# Reshaping an antibody interface against an HNH endonuclease

Our target was a bacterial HNH endonuclease, or possibly one domain of it. The site combined helices and loops, with aromatic and aliphatic side chains lying among charged ones.

Here is the target: MAMARHKSRRDFLTGEDFLKAEREKARKLRQTKWWRRKCASGICYYCGRKFKPSELTMDHLIPLAQGGKSVRENLVPACKECNNKKKYLMPWEWDEYLARLKGGTNES

And here is the starting antibody Fv: VH: EVQLVESGGGLVQPGGSLRLSCAASGYTFGFSFMHWVRQAPGKGLEWVARVLPSAGLTSYNQKFKGRFTLSVDNSKNTAYLQMNSLRAEDTAVYYCARGELKWWGQGTLVTVSS VL: DIQMTQSPSSLSASVGDRVTITCRSSQSVLGYNGKNYLHWYQQKPGKAPKLLIYTASNLKSGVPSRFSGSGSGTDFTLTISSLQPEDFATYFCSQLLQSPITFGQGTKVEIK

This is the structural model for those sequences.
């Protein structure tokens, strides 16, 4: 029983170490001029609708759950609606949602 | 309906190059990952690379990095796999696949032989 | 890299048989969101793979209910409750948790 708990904790801590490190990198990147400029247009990457820059969230294109990293190439501004759909939909449902969107830059 | 059509396969000599195309239709091309997966005759499946077309975000199986380059032309809804320095062991059917590998093309055969 | 190992490599079975194929990953494929990034595919000669089951246990729309998947973490099972003539094929598992995406070596299901 103690041995099984220690093994489970060790496996969980390994995954938790990755997640903790990548979340910290994301937190630091949110405080940069780079991120502020990326949000400045107010455009959600996915739906193309315009929002106040402060209403945009930082989204990982390749999710942390799938080993995505907090690097500029993997980070986009997304509105709360798209962020929530990505969070709660299964990966296949999310892909189908994206497949029906009219372009990610639909500002017009 | 979603369609993925590979083309550009054929016979090539060792050391040669070949560019494969995957033309996509029936969905918004930019937001779904596009993958290349290969299968040598009588063998299992081997993931080559993927790209998210709207972001140009690529990932490669390290085995192929440096020899194979994945790119997109968003205006044509097409992904490309440039294969250089080809070897006999690169002989395979090359499939393109979409998203979480739910949708697959029919494949294009690449034969690398003297 | 996460290695995927299937068992058995091949099997012979009759129509109506219950068939069980296992897939083991060298590392957990359970994502931090509680989902197992493990999928099952069927492939017939000369054809592309065809998705059967996604995220370990979810049946793709249009796939017959005789197919089911179970397991979590590192150990997964594909079950065909009553084998049909069209089910003679090769079956692959795949993990999509991390790059490189990897596949099991396949399990060939043949008629006895």
């Amino acid at each position: 029983m103690a041995m099984a708990r220690h093994k489970s904790r060790r496996d969980f801590l390994t995954g938790e170490d990755f997640l903790k490190a990548e979340r910290e990198k994301a937190r630091k990147l949110r405080q940069t001029k780079w991120w502020r400029r990326k949000c400045a247009s107010g455009i959600c990457y996915y739906c193309g609708r315009k929002f106040k820059p402060s209403e945009l969230t930082m989204d990982h294109l390749i999710p942390l759950a799938q080993g995505g990293k907090s690097v500029r190439e993997n980070l986009v501004p997304a509105c709360k609606e798209c962020n929530n759909k990505k969070k709660y939909l299964m990966p296949w449902e999310w892909d189908e949602y994206l497949a029906r969107l009219k372009g990610g830059t639909n500002e017009s | 309906e979603v369609q993925l059509v590979e083309s550009g396969g054929g016979l090539v000599q060792p050391g040669g190059s070949l560019r494969l195309s995957c033309a996509a239709s029936g969905y918004t091309f930019g937001f779904s990952f596009m993958h290349w997966v290969r299968q040598a005759p009588g063998k299992g499946l081997e993931w080559v690379a993927r790209v998210l077309p709207s972001a140009g975000l690529t990932s490669y199986n390290q085995k192929f990095k440096g020899r194979f380059t994945l790119s997109v032309d968003n205006s044509k809804n097409t992904a490309y796999l440039q294969m250089n320095s080809l070897r006999a062991e690169d002989t395979a059917v090359y499939y393109c696949a979409r998203g979480e590998l739910k949708w697959w093309g029919q494949g294009t055969l690449v034969t690398v032989s003297s | 890299d996460i290695q995927m190992t299937q068992s058995p490599s091949s099997l012979s079975a009759s129509v109506g048989d219950r068939v069980t194929i296992t897939c083991r990953s060298s590392q957990s494929v359970l994502g931090y969101n509680g989902k197992n990034y493990l999928h099952w595919y069927q492939q017939k000669p000369g054809k592309a793979p065809k998705l059967l089951i996604y995220t370990a246990s979810n049946l793709k729309s249009g796939v017959p209910s005789r197919f089911s998947g179970s397991g979590s973490g590192t150990d997964f099972t594909l079950t065909i409750s009553s084998l049909q003539p069209e089910d003679f094929a090769t079956y692959f598992c795949s993990q999509l948790l991390q790059s490189p995406i990897t596949f099991g070596q396949g399990t060939k299901v043949e008629i006895k």

Numbering is sequential along each chain, rather than following an antibody scheme. Nobody measured binding; every structure and outcome here came from a prediction. Each mutant was made from, and compared with, the best design so far, which I'll call the incumbent.

## 1. Light-chain Tyr54Asn

Light-chain Tyr54Asn was compared with the incumbent, and its predicted binding was far worse. This framework tyrosine had rested against target Trp92, and with asparagine the antibody could not be placed reliably. Presumably a small amide was a poor replacement for a ring against tryptophan.

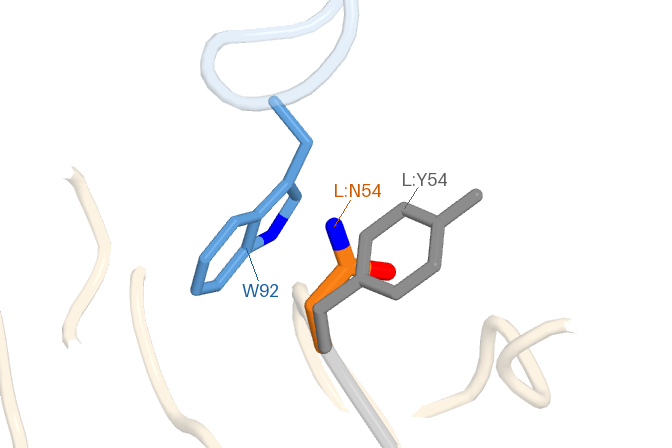
Light-chain Tyr54Asn laid onto the earlier pose, with the old side chain gray, the new one orange and target Trp92 blue. In every panel, a dashed line is a polar contact in that particular model; a bond that most other predictions lack is treated as absent in the text.

## 2. Heavy-chain Glu100Ser

In the heavy-chain Glu100Ser mutant, the modelled interaction was weakened. This CDR-H3 glutamate had lain against target Pro91 and Trp92. Serine kept Pro91 and made a backbone hydrogen bond to target Asp95, but lost Trp92, while heavy-chain Thr28 lost hydrogen bonds. Glutamate's length may have supplied useful packing.

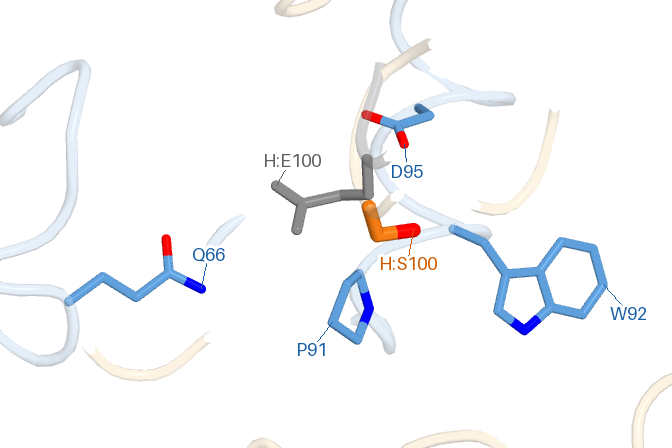
Heavy-chain Glu100Ser with target Gln66, Pro91, Trp92 and Asp95.

## 3. Heavy-chain Phe33Val

The complex bearing heavy-chain Phe33Val was predicted to be looser than the incumbent's. The CDR-H1 phenylalanine had pressed against target Ile62; the mutant gave no trustworthy pose. Valine, though hydrophobic, was probably too short.

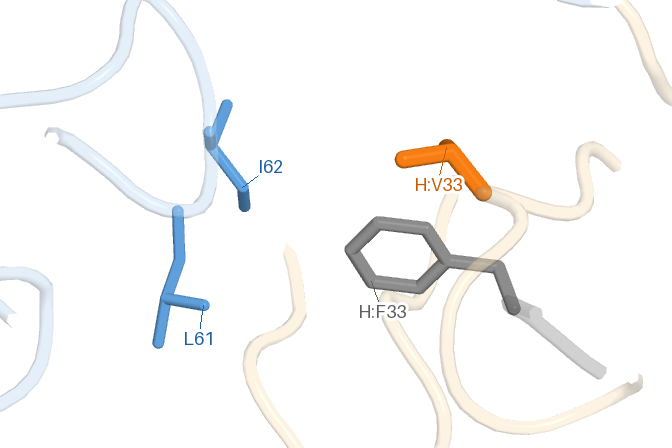
Heavy-chain Phe33Val with target Leu61 and Ile62.

## 4. Light-chain Leu97Phe

For light-chain Leu97Phe, computed binding was judged equivalent. The CDR-L3 leucine had only grazed target Ala65, Gln66 and Gly67. Phenylalanine settled against Gln66, but heavy-chain Arg98 lost its salt bridge to target Asp95, so gains and losses may have cancelled. The incumbent stayed.

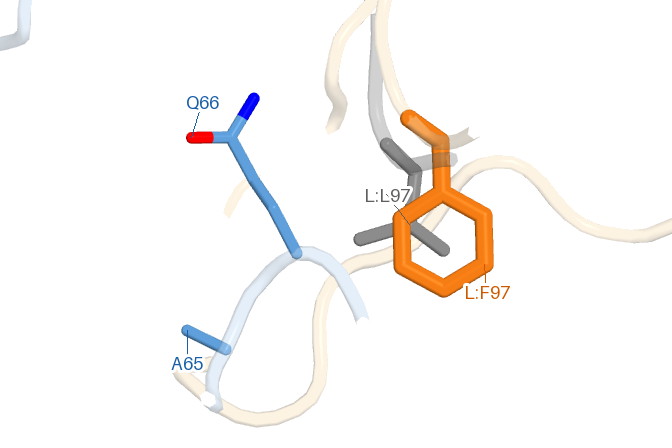
Light-chain Leu97Phe with target Ala65 and Gln66.

## 5. Heavy-chain Gly99Asp

With heavy-chain Gly99Asp, the predicted interaction was greatly weakened. This CDR-H3 glycine had sat just within reach of target Asp95, and the mutant's placement was uncertain. Repulsion between neighbouring carboxylates was a plausible cause.

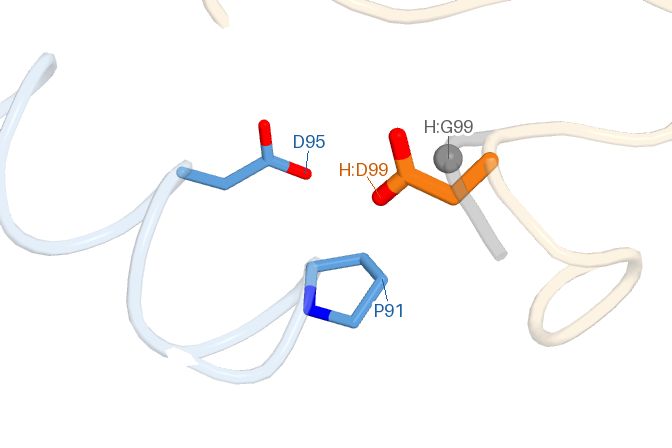
Heavy-chain Gly99Asp with target Pro91 and Asp95.

## 6. Heavy-chain Leu57Phe

Heavy-chain Leu57Phe was expected to give a looser complex. The CDR-H2 leucine had nestled among target Leu61, Ile62 and Glu73, whereas phenylalanine kept only Ile62. The heavy-chain Arg98 salt bridge also disappeared. A flat ring apparently fitted this surface less well.

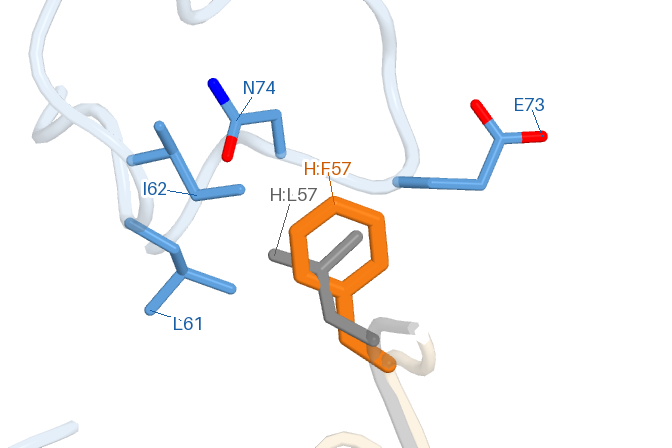
Heavy-chain Leu57Phe with target Leu61, Ile62, Glu73 and Asn74.

## 7. Light-chain Tyr32Phe

Set against the incumbent, light-chain Tyr32Phe was predicted to bind about equally well. This CDR-L1 ring kept target Gly15 and Leu19 but gave up Phe18, Leu64 and Ala65. Both the hydroxyl and those contacts seemed dispensable.

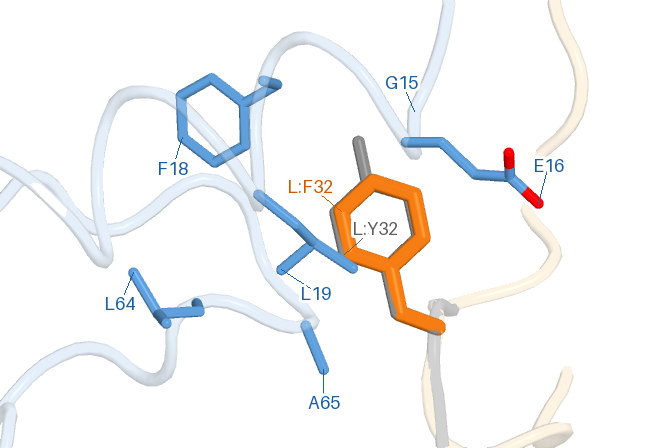
Light-chain Tyr32Phe with target Gly15, Glu16, Phe18, Leu19, Leu64 and Ala65.

## 8. Light-chain Gly31Leu

In the light-chain Gly31Leu mutant, the computed interaction was much weaker. The CDR-L1 glycine had just brushed target Ala65, and with leucine no convincing arrangement emerged. Perhaps there was no room, or the loop needed glycine's backbone freedom.

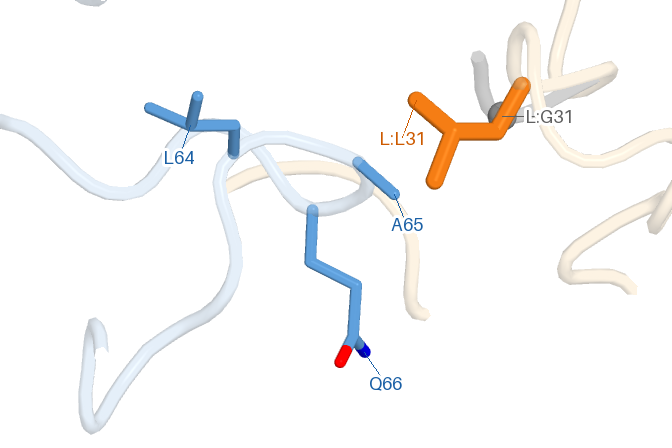
Light-chain Gly31Leu laid onto the earlier pose, with target Leu64, Ala65 and Gln66.

## 9. Heavy-chain Gly99Ser

The complex with heavy-chain Gly99Ser was predicted to be about as tight as the incumbent's. Where glycine had hardly engaged, serine hydrogen-bonded to target Asp95 and met Trp92. However, the pose shifted, and heavy-chain Thr28 lost its hydrogen bonds to the target backbone. Tolerance of serine suggested that aspartate's problem had been its charge or greater size.

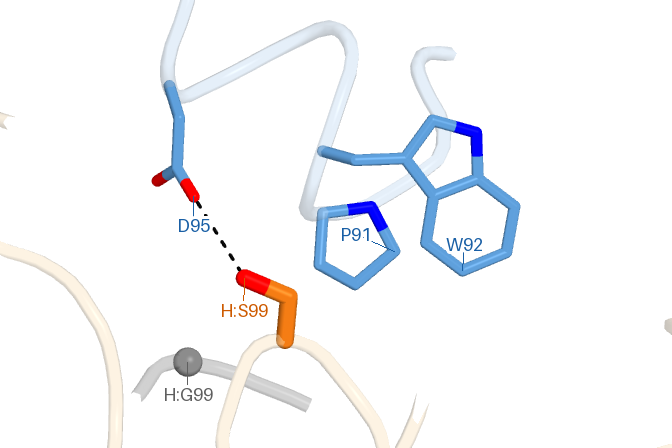
Heavy-chain Gly99Ser with target Pro91, Trp92 and Asp95.

## 10. Light-chain Leu97Ile

For light-chain Leu97Ile, modelled binding was judged worse. No dependable pose emerged, which leucine's faint contacts around target Gln66 did not explain. Since phenylalanine had been tolerated, isoleucine's branching next to the backbone may have disturbed CDR-L3.

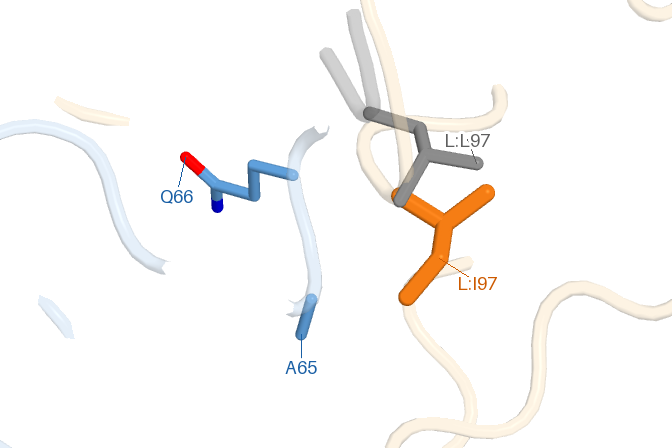
Light-chain Leu97Ile with target Ala65 and Gln66.

## 11. Light-chain Thr55Leu

With light-chain Thr55Leu, the predicted interaction was preserved. This CDR-L2 position traded target Met90 for Pro91, while light-chain Tyr37 lost touch with that proline. It looked like an even exchange of nonpolar contacts.

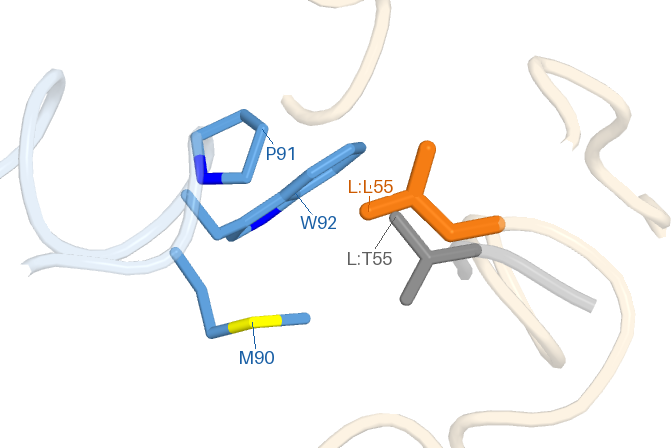
Light-chain Thr55Leu with target Met90, Pro91 and Trp92.

## 12. Heavy-chain Leu57Glu

The complex bearing heavy-chain Leu57Glu was expected to be far looser. Its geometry remained uncertain, but consider leucine's former neighbours: glutamate would have put a charge beside target Leu61 and Ile62, and probably repelled Glu73.

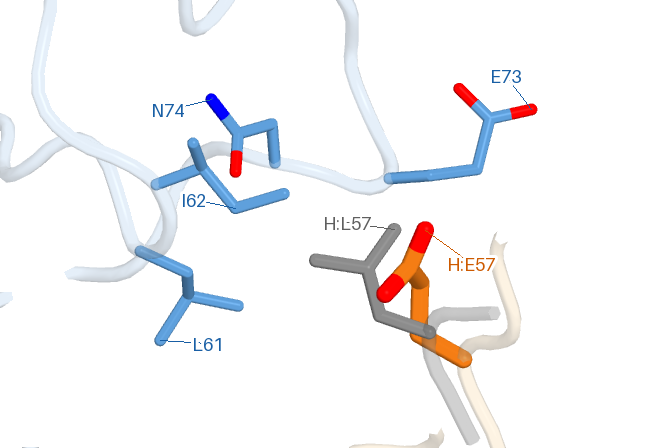
Heavy-chain Leu57Glu laid onto the earlier pose, with target Leu61, Ile62, Glu73 and Asn74.

## 13. Heavy-chain Lys102His

Heavy-chain Lys102His was compared with the incumbent, still the starting design. Its predicted binding was far better, and it became the new incumbent. The CDR-H3 lysine had lain against target Trp92 and formed a salt bridge with Glu96. Histidine instead met target Pro91 and hydrogen-bonded to Asp95. The pose shifted, bringing light-chain Tyr54 against target Met90 and costing heavy-chain Thr28 hydrogen bonds.

A compact ring able to both pack and donate a hydrogen bond may have suited this spot. Still, similar changes had accompanied heavy-chain Gly99Ser without benefit, so the contacts were only a partial explanation.

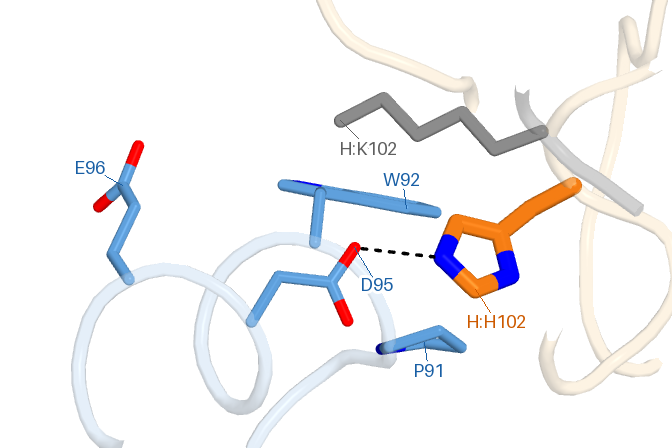
Heavy-chain Lys102His with target Pro91, Trp92, Asp95 and Glu96.

## 14. Heavy-chain Thr28Ser

When heavy-chain Thr28Ser was added, the modelled interaction was preserved. In the new incumbent this CDR-H1 threonine leaned on target Leu98, and serine did likewise, so the methyl group seemed to matter little. Threonine stayed.

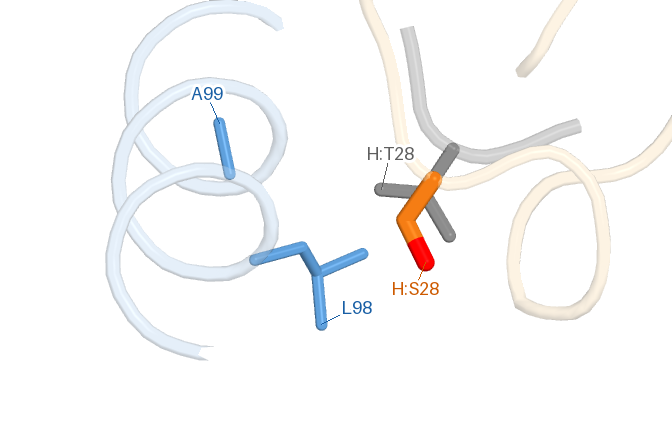
Heavy-chain Thr28Ser with target Leu98 and Ala99.

## 15. Heavy-chain Leu52Phe

With heavy-chain Leu52Phe, the complex was predicted to be far tighter, and the substitution joined Lys102His in the incumbent. The CDR-H2 leucine had contacted target Leu61; phenylalanine also reached Tyr45. Nearby, heavy-chain Phe33, Arg50 and Leu57 gained contacts with target Leu61, Ile62 and Glu73, respectively. The larger ring probably covered this hydrophobic patch more fully and helped seat its neighbours.

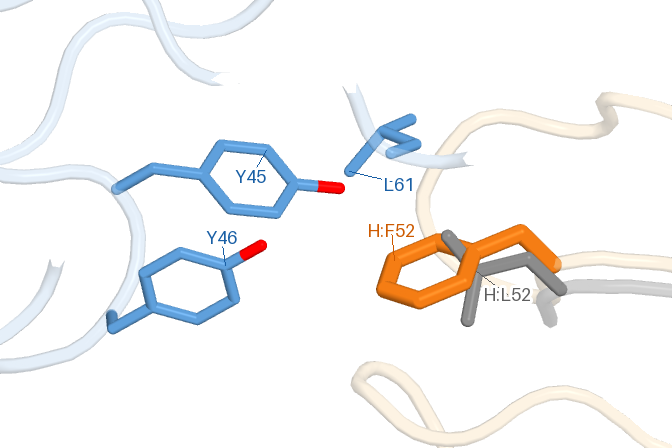
Heavy-chain Leu52Phe with target Tyr45, Tyr46 and Leu61.

## 16. Heavy-chain Phe31Tyr

For heavy-chain Phe31Tyr, computed binding was judged equivalent. The CDR-H1 ring kept target Tyr45, Tyr46 and Leu98 and added target Lys102, while light-chain contacts with target Leu64 and Ala65 slipped. The hydroxyl apparently offered no net gain, and phenylalanine stayed.

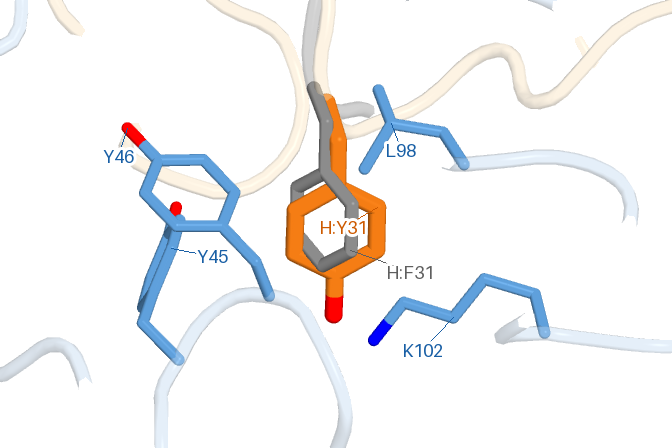
Heavy-chain Phe31Tyr with target Tyr45, Tyr46, Leu98 and Lys102.

## 17. Light-chain Ser61Gly

In the light-chain Ser61Gly mutant, the predicted interaction was essentially unchanged. Either residue at this CDR-L2 position only skimmed target Trp92, so there was probably little to gain or lose. The incumbent stood.

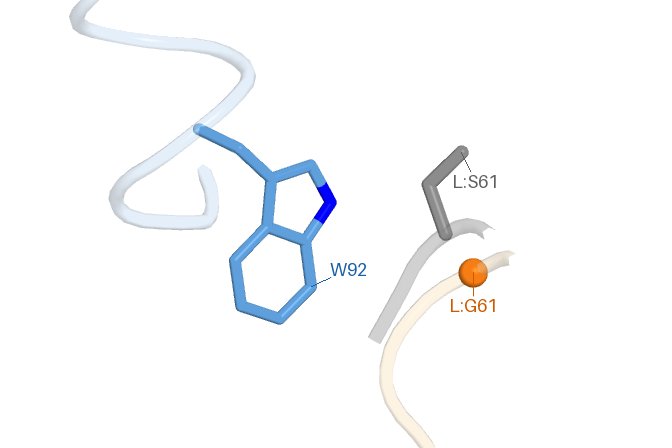
Light-chain Ser61Gly with target Trp92.

## What the predictions favored

The best design carried heavy-chain Leu52Phe+Lys102His. It was predicted to bind far better than the start, with a confidently modelled interface.

Here is its sequence: VH: EVQLVESGGGLVQPGGSLRLSCAASGYTFGFSFMHWVRQAPGKGLEWVARVFPSAGLTSYNQKFKGRFTLSVDNSKNTAYLQMNSLRAEDTAVYYCARGELHWWGQGTLVTVSS VL: DIQMTQSPSSLSASVGDRVTITCRSSQSVLGYNGKNYLHWYQQKPGKAPKLLIYTASNLKSGVPSRFSGSGSGTDFTLTISSLQPEDFATYFCSQLLQSPITFGQGTKVEIK

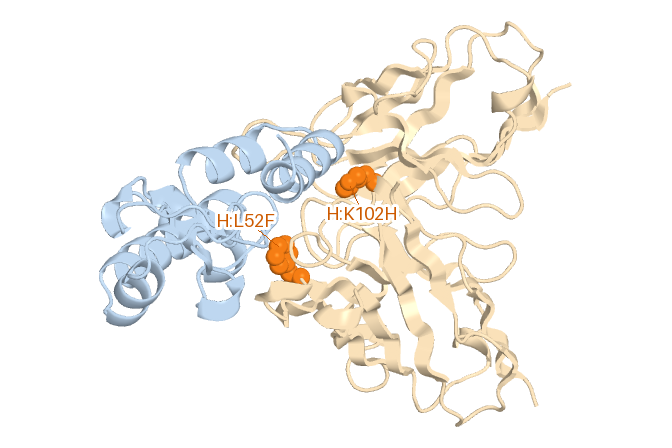
The whole final complex, with the target pale blue, the binder pale orange and the heavy-chain Leu52Phe+Lys102His side chains as orange spheres.

So what did this target want? Over its Tyr45, Tyr46, Leu61 and Ile62, the predictions favored hydrophobic heavy-chain residues: phenylalanine at 33 and 52, phenylalanine or tyrosine at 31, and leucine at 57. Around target Pro91, Trp92 and Asp95, they favored heavy-chain His102 and Glu100 and the ring of light-chain Tyr54. Heavy-chain Arg98 and Ser54 supplied polar links to target Asp95 and Tyr45, and the light-chain Leu96 backbone another to target Gln66, although those positions were never varied.

The predictions argued against acids at heavy-chain 57 or 99, a ring at heavy-chain 57, and shorter side chains at heavy-chain 33 and 100 or light-chain 54. They also disfavored bulk at light-chain 31 and isoleucine at light-chain 97, even though the original residues there had scarcely met the target.